# Fitting a minibinder to a bacterial endonuclease

A binder for this site on an endonuclease from Alphaproteobacteria faces a mixed surface. It must cover exposed leucine and phenylalanine side chains while accommodating the charged residues and backbone groups beside them, which need hydrogen-bond partners once water is displaced. All structures and binding effects described here come from computation, not measurement.

Target sequence: MRTFEPTVYILASRYRGALYTGVTSDLLARIHQHRCGTFDGYAKRRGIESLVWFERHDDIEIAIRREKTIKRWSRQWKFNTIEASNREWRDLAVDLGFSPL

Starting binder, 78 residues: MSEKEKKLLELLEKLYNRIVKRISPDSPPLKNYSKVADFRIENIFDPKHLKGFLKRQREYYKDDKEIISLIEQIEKLL

Structure prediction before any mutation:
């Protein structure tokens, strides 16, 4: 395991659509897996593929706790969090080097 | 790795961290960019995809002089 970048992330199907919250130690590899359907085919089948928010951490245990906390948030709290840094609900994977969906 | 490839990696790391500061401001900078470089080159930043990526980022960040400068330096190496 050469990459260790604890990250909590949120995928969306569209502007204020269906959401998927996850945690990973390698965001780029995980986004690739989601786009290919090899990690969680449910998200891909439901069109939940756009990376709309992420937060890196120095400690995987902190990231896991953060992910669990975010999963319990209301949809409105998740919307507020996404829109604080990504008002347009842009697919941030494009900023990280991925081709547009 | 050649000197051209080393410079390209350095510039890509700077661009990545500058963009991440814009899109995820509470995230710390990437600590081990060299450990992710092979994945990026092999799957995300191959030459064809890198040129497309830079074109999209230039348009989106056209008002950000620092990002544009990094993109122009990378393009000189391609």
């Amino acid at each position: 395991m050469r990459t260790f970048e604890p990250t909590v992330y949120i995928l969306a199907s569209r502007y204020r659509g269906a959401l998927y919250t996850g945690v990973t130690s390698d965001l780029l590899a995980r986004i690739h897996q989601h786009r290919c359907g090899t990690f969680d085919g449910y998200a891909k089948r439901r069109g939940i593929e756009s990376l709309v928010w992420f937060e890196r951490h120095d400690d995987i245990e902190i990231a896991i706790r953060r992910e669990k906390t975010i999963k319990r948030w209301s949809r409105q709290w998740k919307f507020n969090t996404i829109e604080a840094s990504n008002r347009e609900w842009r697919d941030l994977a494009v900023d990280l080097g991925f081709s547009p969906l | 790795m050649s000197e051209k490839e080393k410079k390209l990696l350095e510039l890509l790391e700077k661009l990545y961290n500058r963009i991440v500061k814009r899109i995820s401001p509470d995230s710390p900078p990437l600590k081990n960019y060299s450990k992710v470089a092979d994945f990026r080159i092999e799957n995300i930043f191959d030459p064809k995809h890198l040129k497309g990526f830079l074109k999209r980022q230039r348009e989106y960040y056209k008002d950000d002089k620092e990002i544009i400068s990094l993109i122009e330096q990378i393009e000189k190496l391609l």

The binder's first helix lies against target F54, L92, D95 and L96, and the following loop runs along target residues 54 to 58. The second helix covers target L28, while the third reaches target R90, D95 and G97. Each variant is made from, and compared with, the best design so far, called the reference.

## The loop and its neighboring helices

The first variant, S27W with Y61H, is likely to be very detrimental to binding. In the reference, loop residue S27 hydrogen-bonds to the backbone of target R56, and Y61 in the third helix bonds to target D95. The variant has no reliable bound structure. Tryptophan may crowd the loop, or histidine may fall short of the aspartate.

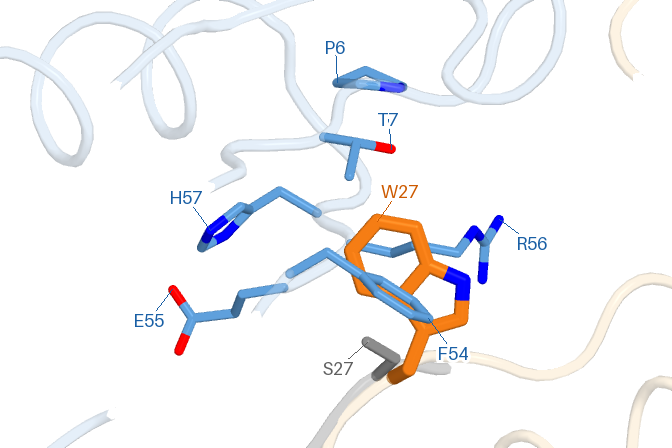
S27W overlaid on the reference pose near target F54, E55 and R56, with the old side chain gray, the new one orange and target residues blue. Dashes in these pictures mark polar contacts in a single prediction; a bond that most other predictions lack is treated as absent in the text.

The model estimates that L30P with F45M diminishes binding. Loop position 30 shifts from target E5 to target R56. Just after the second helix, methionine fails to keep the contact that F45 makes with target G97, perhaps because a flat ring lies better against glycine. Binder Q57 also loses its hydrogen bond to the backbone of target V94.

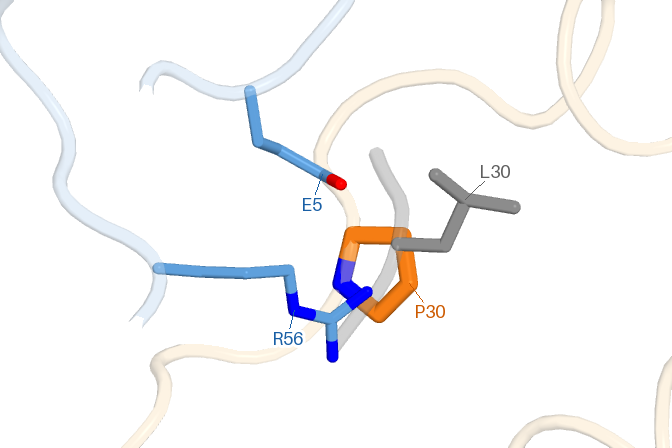
L30P beside target E5 and R56.

When L30P is paired instead with I44P, predicted binding is greatly reduced. I44, at the end of the second helix, normally rests against target L28, G97 and F98, but this variant cannot be placed with confidence. Proline shortens the side chain and removes a backbone hydrogen-bond donor, so it may disturb both packing and helix.

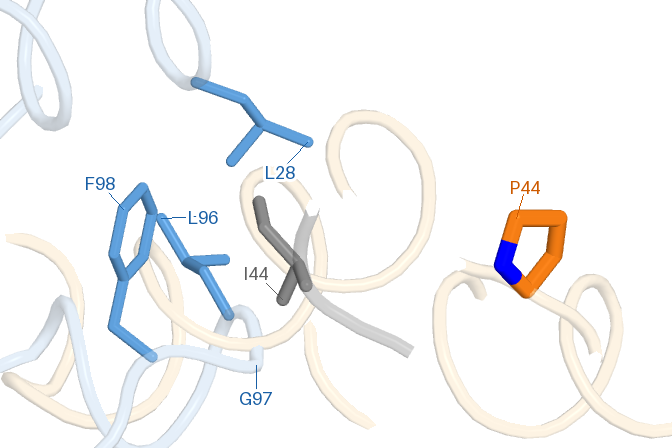
I44P overlaid on the reference pose near target L28, G97 and F98.

With Y60N alone, the modelled complex shows impaired binding. Y60, in the third helix, hydrogen-bonds to target E88 and lies against target R90. Asparagine only grazes target R90 and D95, suggesting that it is too short for this gap. Elsewhere, binder F39 loses contact with target L28.

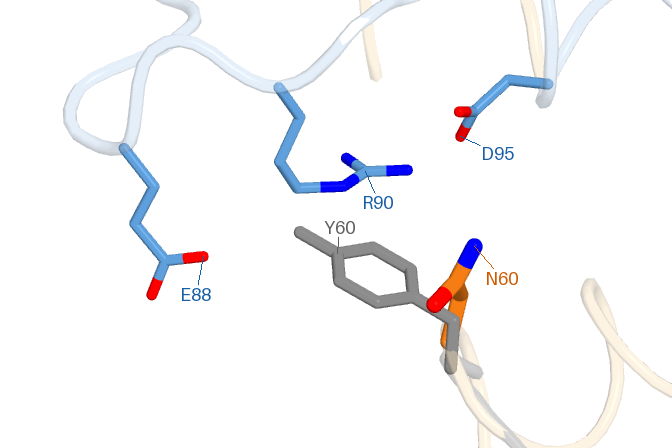
Y60N with target E88, R90 and D95.

P29I with V36L likely makes a far poorer binder than the reference. The backbone of loop residue P29 originally accepts a hydrogen bond from target R56, and V36 in the second helix touches target T3. No dependable pose emerges, so a loosened loop and crowding by leucine both remain possible causes.

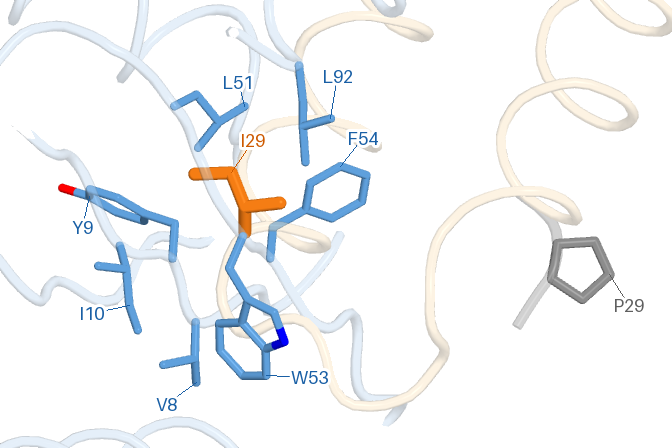
P29I overlaid on the reference pose, with target W53, F54 and L92 among the residues drawn.

The single replacement I23N is likely to harm binding severely. From the first helix, I23 nestles among target F54, L92 and D95. Asparagine is similar in size but polar, and the variant finds no convincing pose. Burying an amide against largely nonpolar neighbors probably costs hydration without adequate return.

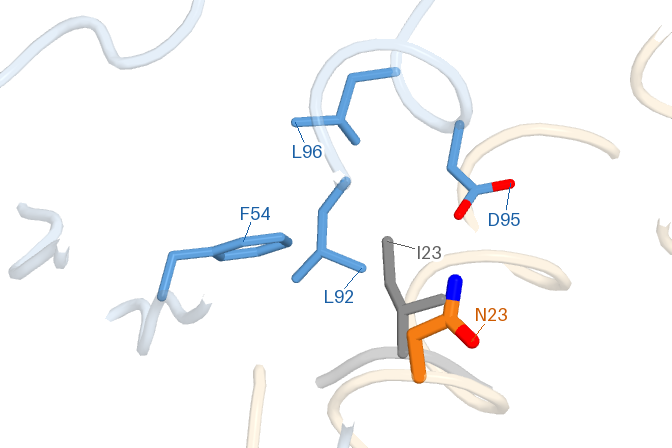
I23N overlaid on the reference pose among target F54, L92, D95 and L96.

By the model's estimate, P29E sharply weakens binding. The reference's hydrogen bond from position 29 to target R56 uses the backbone, which glutamate also has, yet the variant's placement is uncertain. Proline's ring may hold the loop in shape, an inference also consistent with the variant containing P29I.

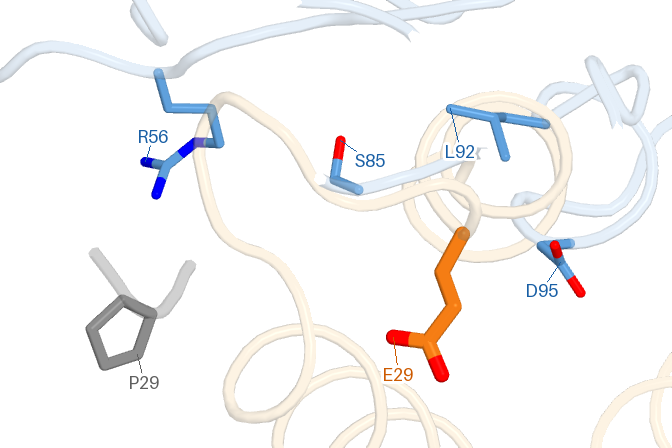
P29E overlaid on the reference pose with target R56, S85, L92 and D95.

Following F39M and Y61N, computed binding is reduced. F39 in the second helix had covered target L28, and Y61 had both touched and hydrogen-bonded to target D95. Neither new side chain keeps a steady contact, which plausibly explains the loss. Binder Q57 meanwhile moves its hydrogen bond from the backbone of target V94 to target D95.

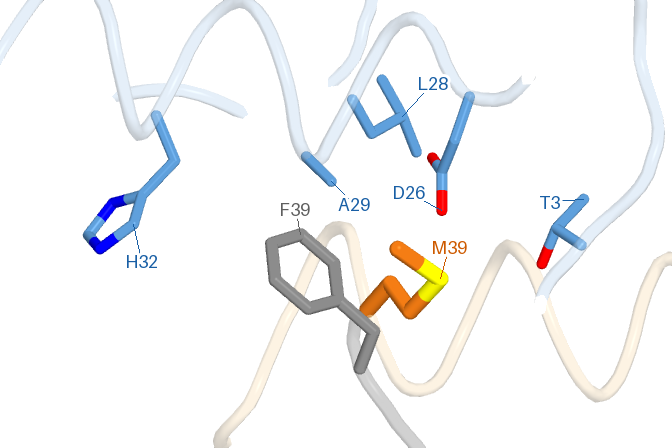
F39M near target L28, A29 and H32.

## Backbone bonds and charged partners

With P28D and F53Y, the complex shows improved predicted binding. Loop residue P28 originally leans on target R56 and bonds to it through the binder backbone. Aspartate makes a backbone-to-backbone bond with that arginine, touches target H57 and D58, and bonds to the backbone of D58 despite their like charges. In the third helix, Y53 preserves the ring's packing against target D95 and G97 and adds a hydrogen bond to the D95 backbone. Binder Q57 again switches from target V94 to D95.

The added bonds may outweigh the repulsion, although neither replacement can be credited alone. Both are carried forward in the new reference.

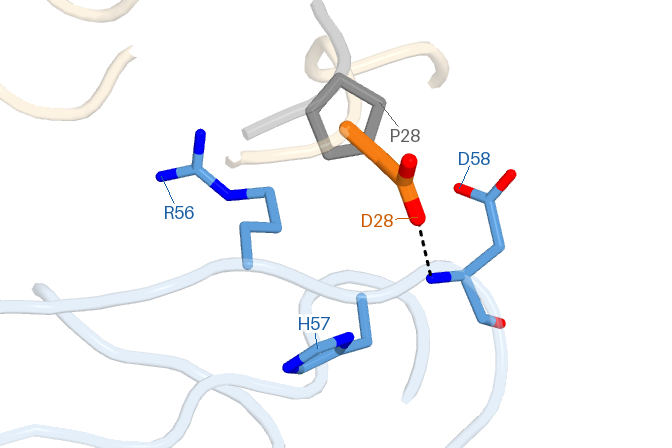
P28D alongside target R56, H57 and D58.

R40F likely gives a poorer binder than this reference. R40, in the second helix, forms a salt bridge with target E5 here and rests on target L28. Phenylalanine holds neither contact, suggesting that arginine's reach and charge matter. Binder L30 also leaves target E5, and new contacts elsewhere, such as binder P25 with target S85, apparently do not compensate.

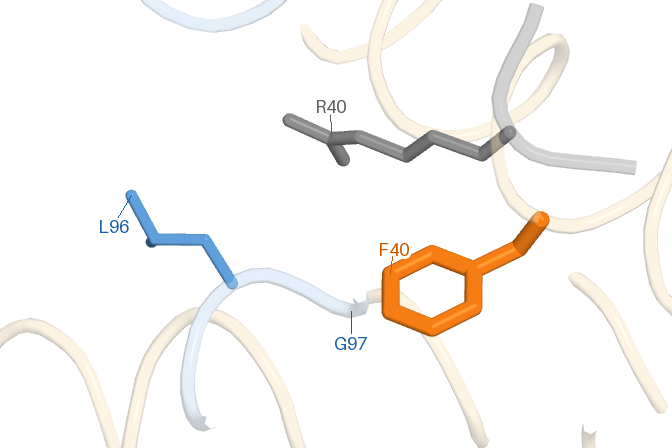
R40F near target L96 and G97, with the reference binder overlaid on the variant's pose.

S27D with Y53H is expected to be strongly detrimental. S27 and Y53 hydrogen-bond to the target backbone at R56 and D95, respectively, and without them no trustworthy pose is found. Aspartate cannot donate a bond as serine does and adds charge to an already acidic loop, while histidine lacks tyrosine's reach. Either could be responsible.

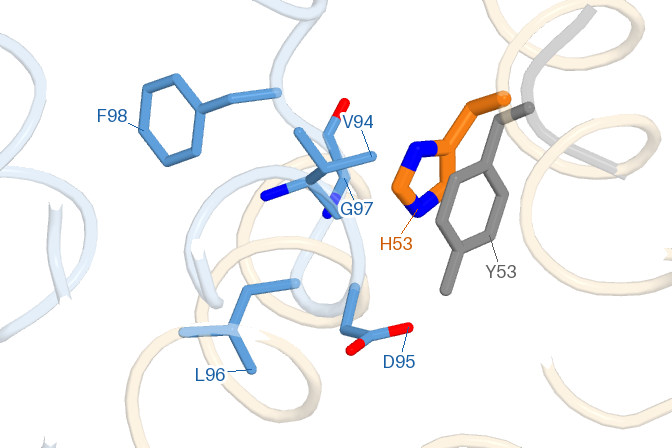
Y53H overlaid on the reference pose near target D95, L96 and G97.

The model estimates that L30P with Q57K greatly diminishes binding. In the reference, L30 touches target E5 and Q57, in the third helix, bonds to target D95. Lysine could in principle pair with that aspartate, but the bound arrangement is too uncertain to tell. Every variant containing L30P has fared worse, though none isolates it.

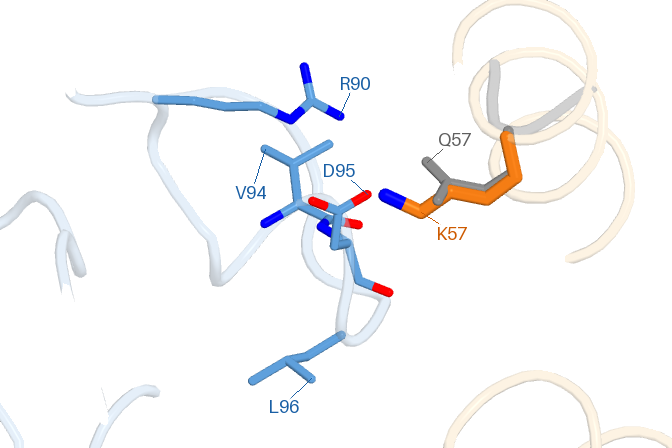
Q57K overlaid on the reference pose near target R90, V94 and D95.

## The hydrophobic patch and the rim

After V20I and I23A, predicted binding falls steeply. Both first-helix positions ordinarily press against target F54, and the variant has no well-defined pose. Alanine probably leaves a gap beside target F54 and L92 that the extra carbon at position 20 cannot fill. Together with I23N, this suggests that position 23 needs nonpolar bulk.

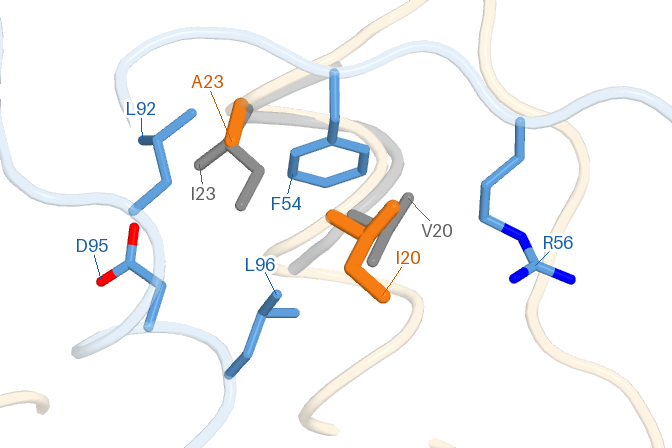
I23A and V20I with target F54, L92, D95 and L96.

With K31Y and R56E in the binder, the complex shows severely impaired binding in the model. Loop residue K31 had formed a salt bridge with target D58, and binder R56, in the third helix, had rested against target P100. No reliable pose remains. Removing positive charge and adding negative charge may be unfavorable near the site's acidic residues.

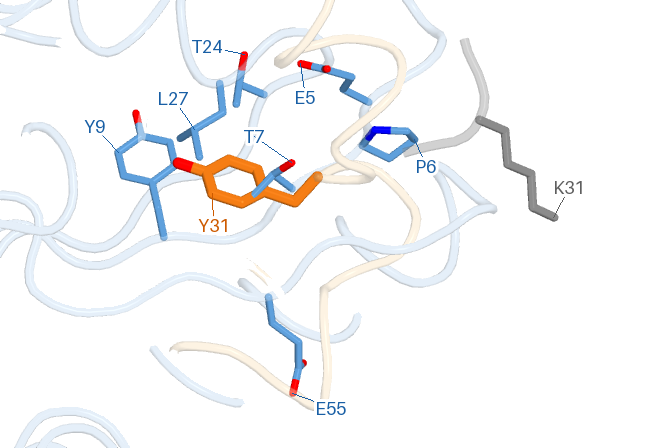
K31Y overlaid on the reference pose near target E5, P6, T7 and E55.

Y60Q likely makes a better binder than the reference. In this background Y60 lies against target R90 without bonding to target E88. Glutamine keeps the R90 contact, perhaps because it is one methylene longer than the asparagine tried earlier. Elsewhere, binder I23 gains contact with target L96, and binder R40 bonds to that leucine's backbone. In exchange, binder H49 and Q57 lose hydrogen bonds to target G97 and D95, respectively, and binder Y61 packs less closely on D95.

These mixed changes do not fully explain the gain. Y60Q is carried forward into the reference.

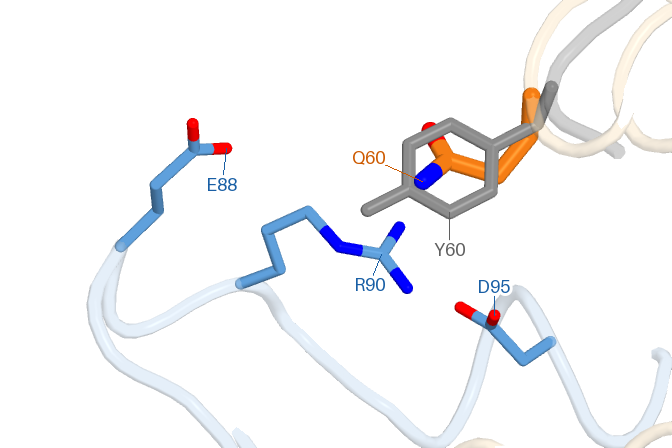
Y60Q with target E88, R90 and D95.

Y33S with V36E is likely to be highly detrimental to binding. Both positions lie in the second helix. Neither residue at position 33 touches the target steadily, and position 36 goes from brushing target L28 to brushing target E5. Binder L30 loses its contact with E5, and binder R40 its bond to the backbone of target L96. The direct contacts explain little, although repulsion between glutamates or altered packing within the binder may contribute.

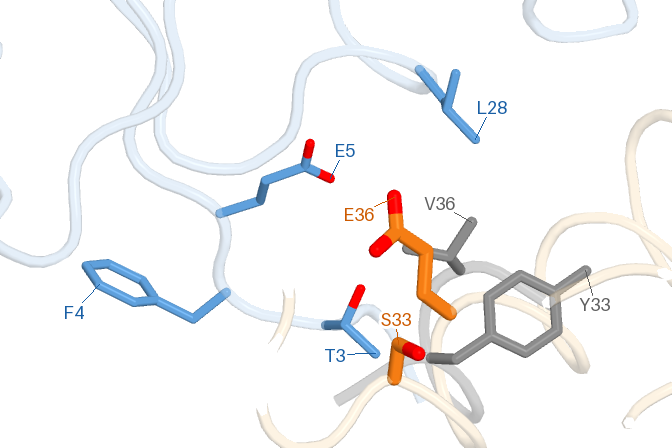
V36E and Y33S with target T3, F4, E5 and L28.

## The interface as a whole

The best design carries P28D, F53Y and Y60Q. It is predicted to bind far better than the starting design, and its interface is modelled with confidence.

Final sequence: MSEKEKKLLELLEKLYNRIVKRISPDSDPLKNYSKVADFRIENIFDPKHLKGYLKRQREQYKDDKEIISLIEQIEKLL

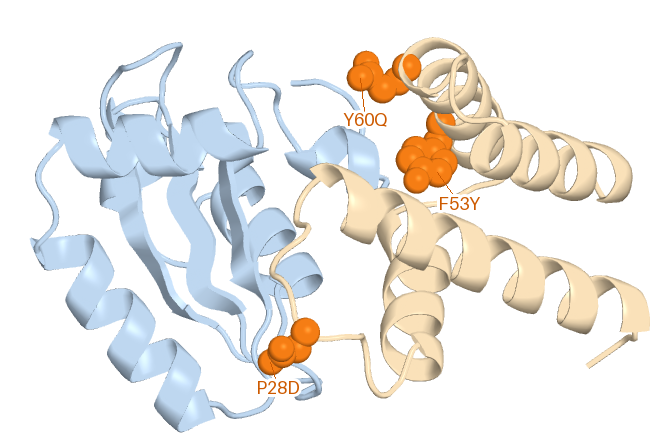
The final complex, with the target pale blue, the binder pale orange and the side chains that differ from the start as orange spheres.

The predictions favor nonpolar packing bordered by hydrogen bonds to the target's backbone. Binder position 23 calls for a substantial hydrophobic side chain against target F54, L92 and L96, while binder F39, I44 and F45 cover the surface around target L28 and G97. Along target residues 54 to 58, the favored loop has a small hydrogen-bond donor at 27, aspartate at 28 and proline at 29. Arginine suits binder position 40, tyrosines at 53 and 61 bond to target D95, and glutamine at 60 is long enough to reach target R90.

Single replacements argue against a polar residue at binder position 23, glutamate in place of P29, an aromatic ring in place of R40 and a short amide at 60. Paired replacements suggest, less directly, avoiding proline at 30 or 44, bulk or charge at 27, added acidic residues at 36 or 56, and loss of the aromatic contacts at 39, 45 and 61.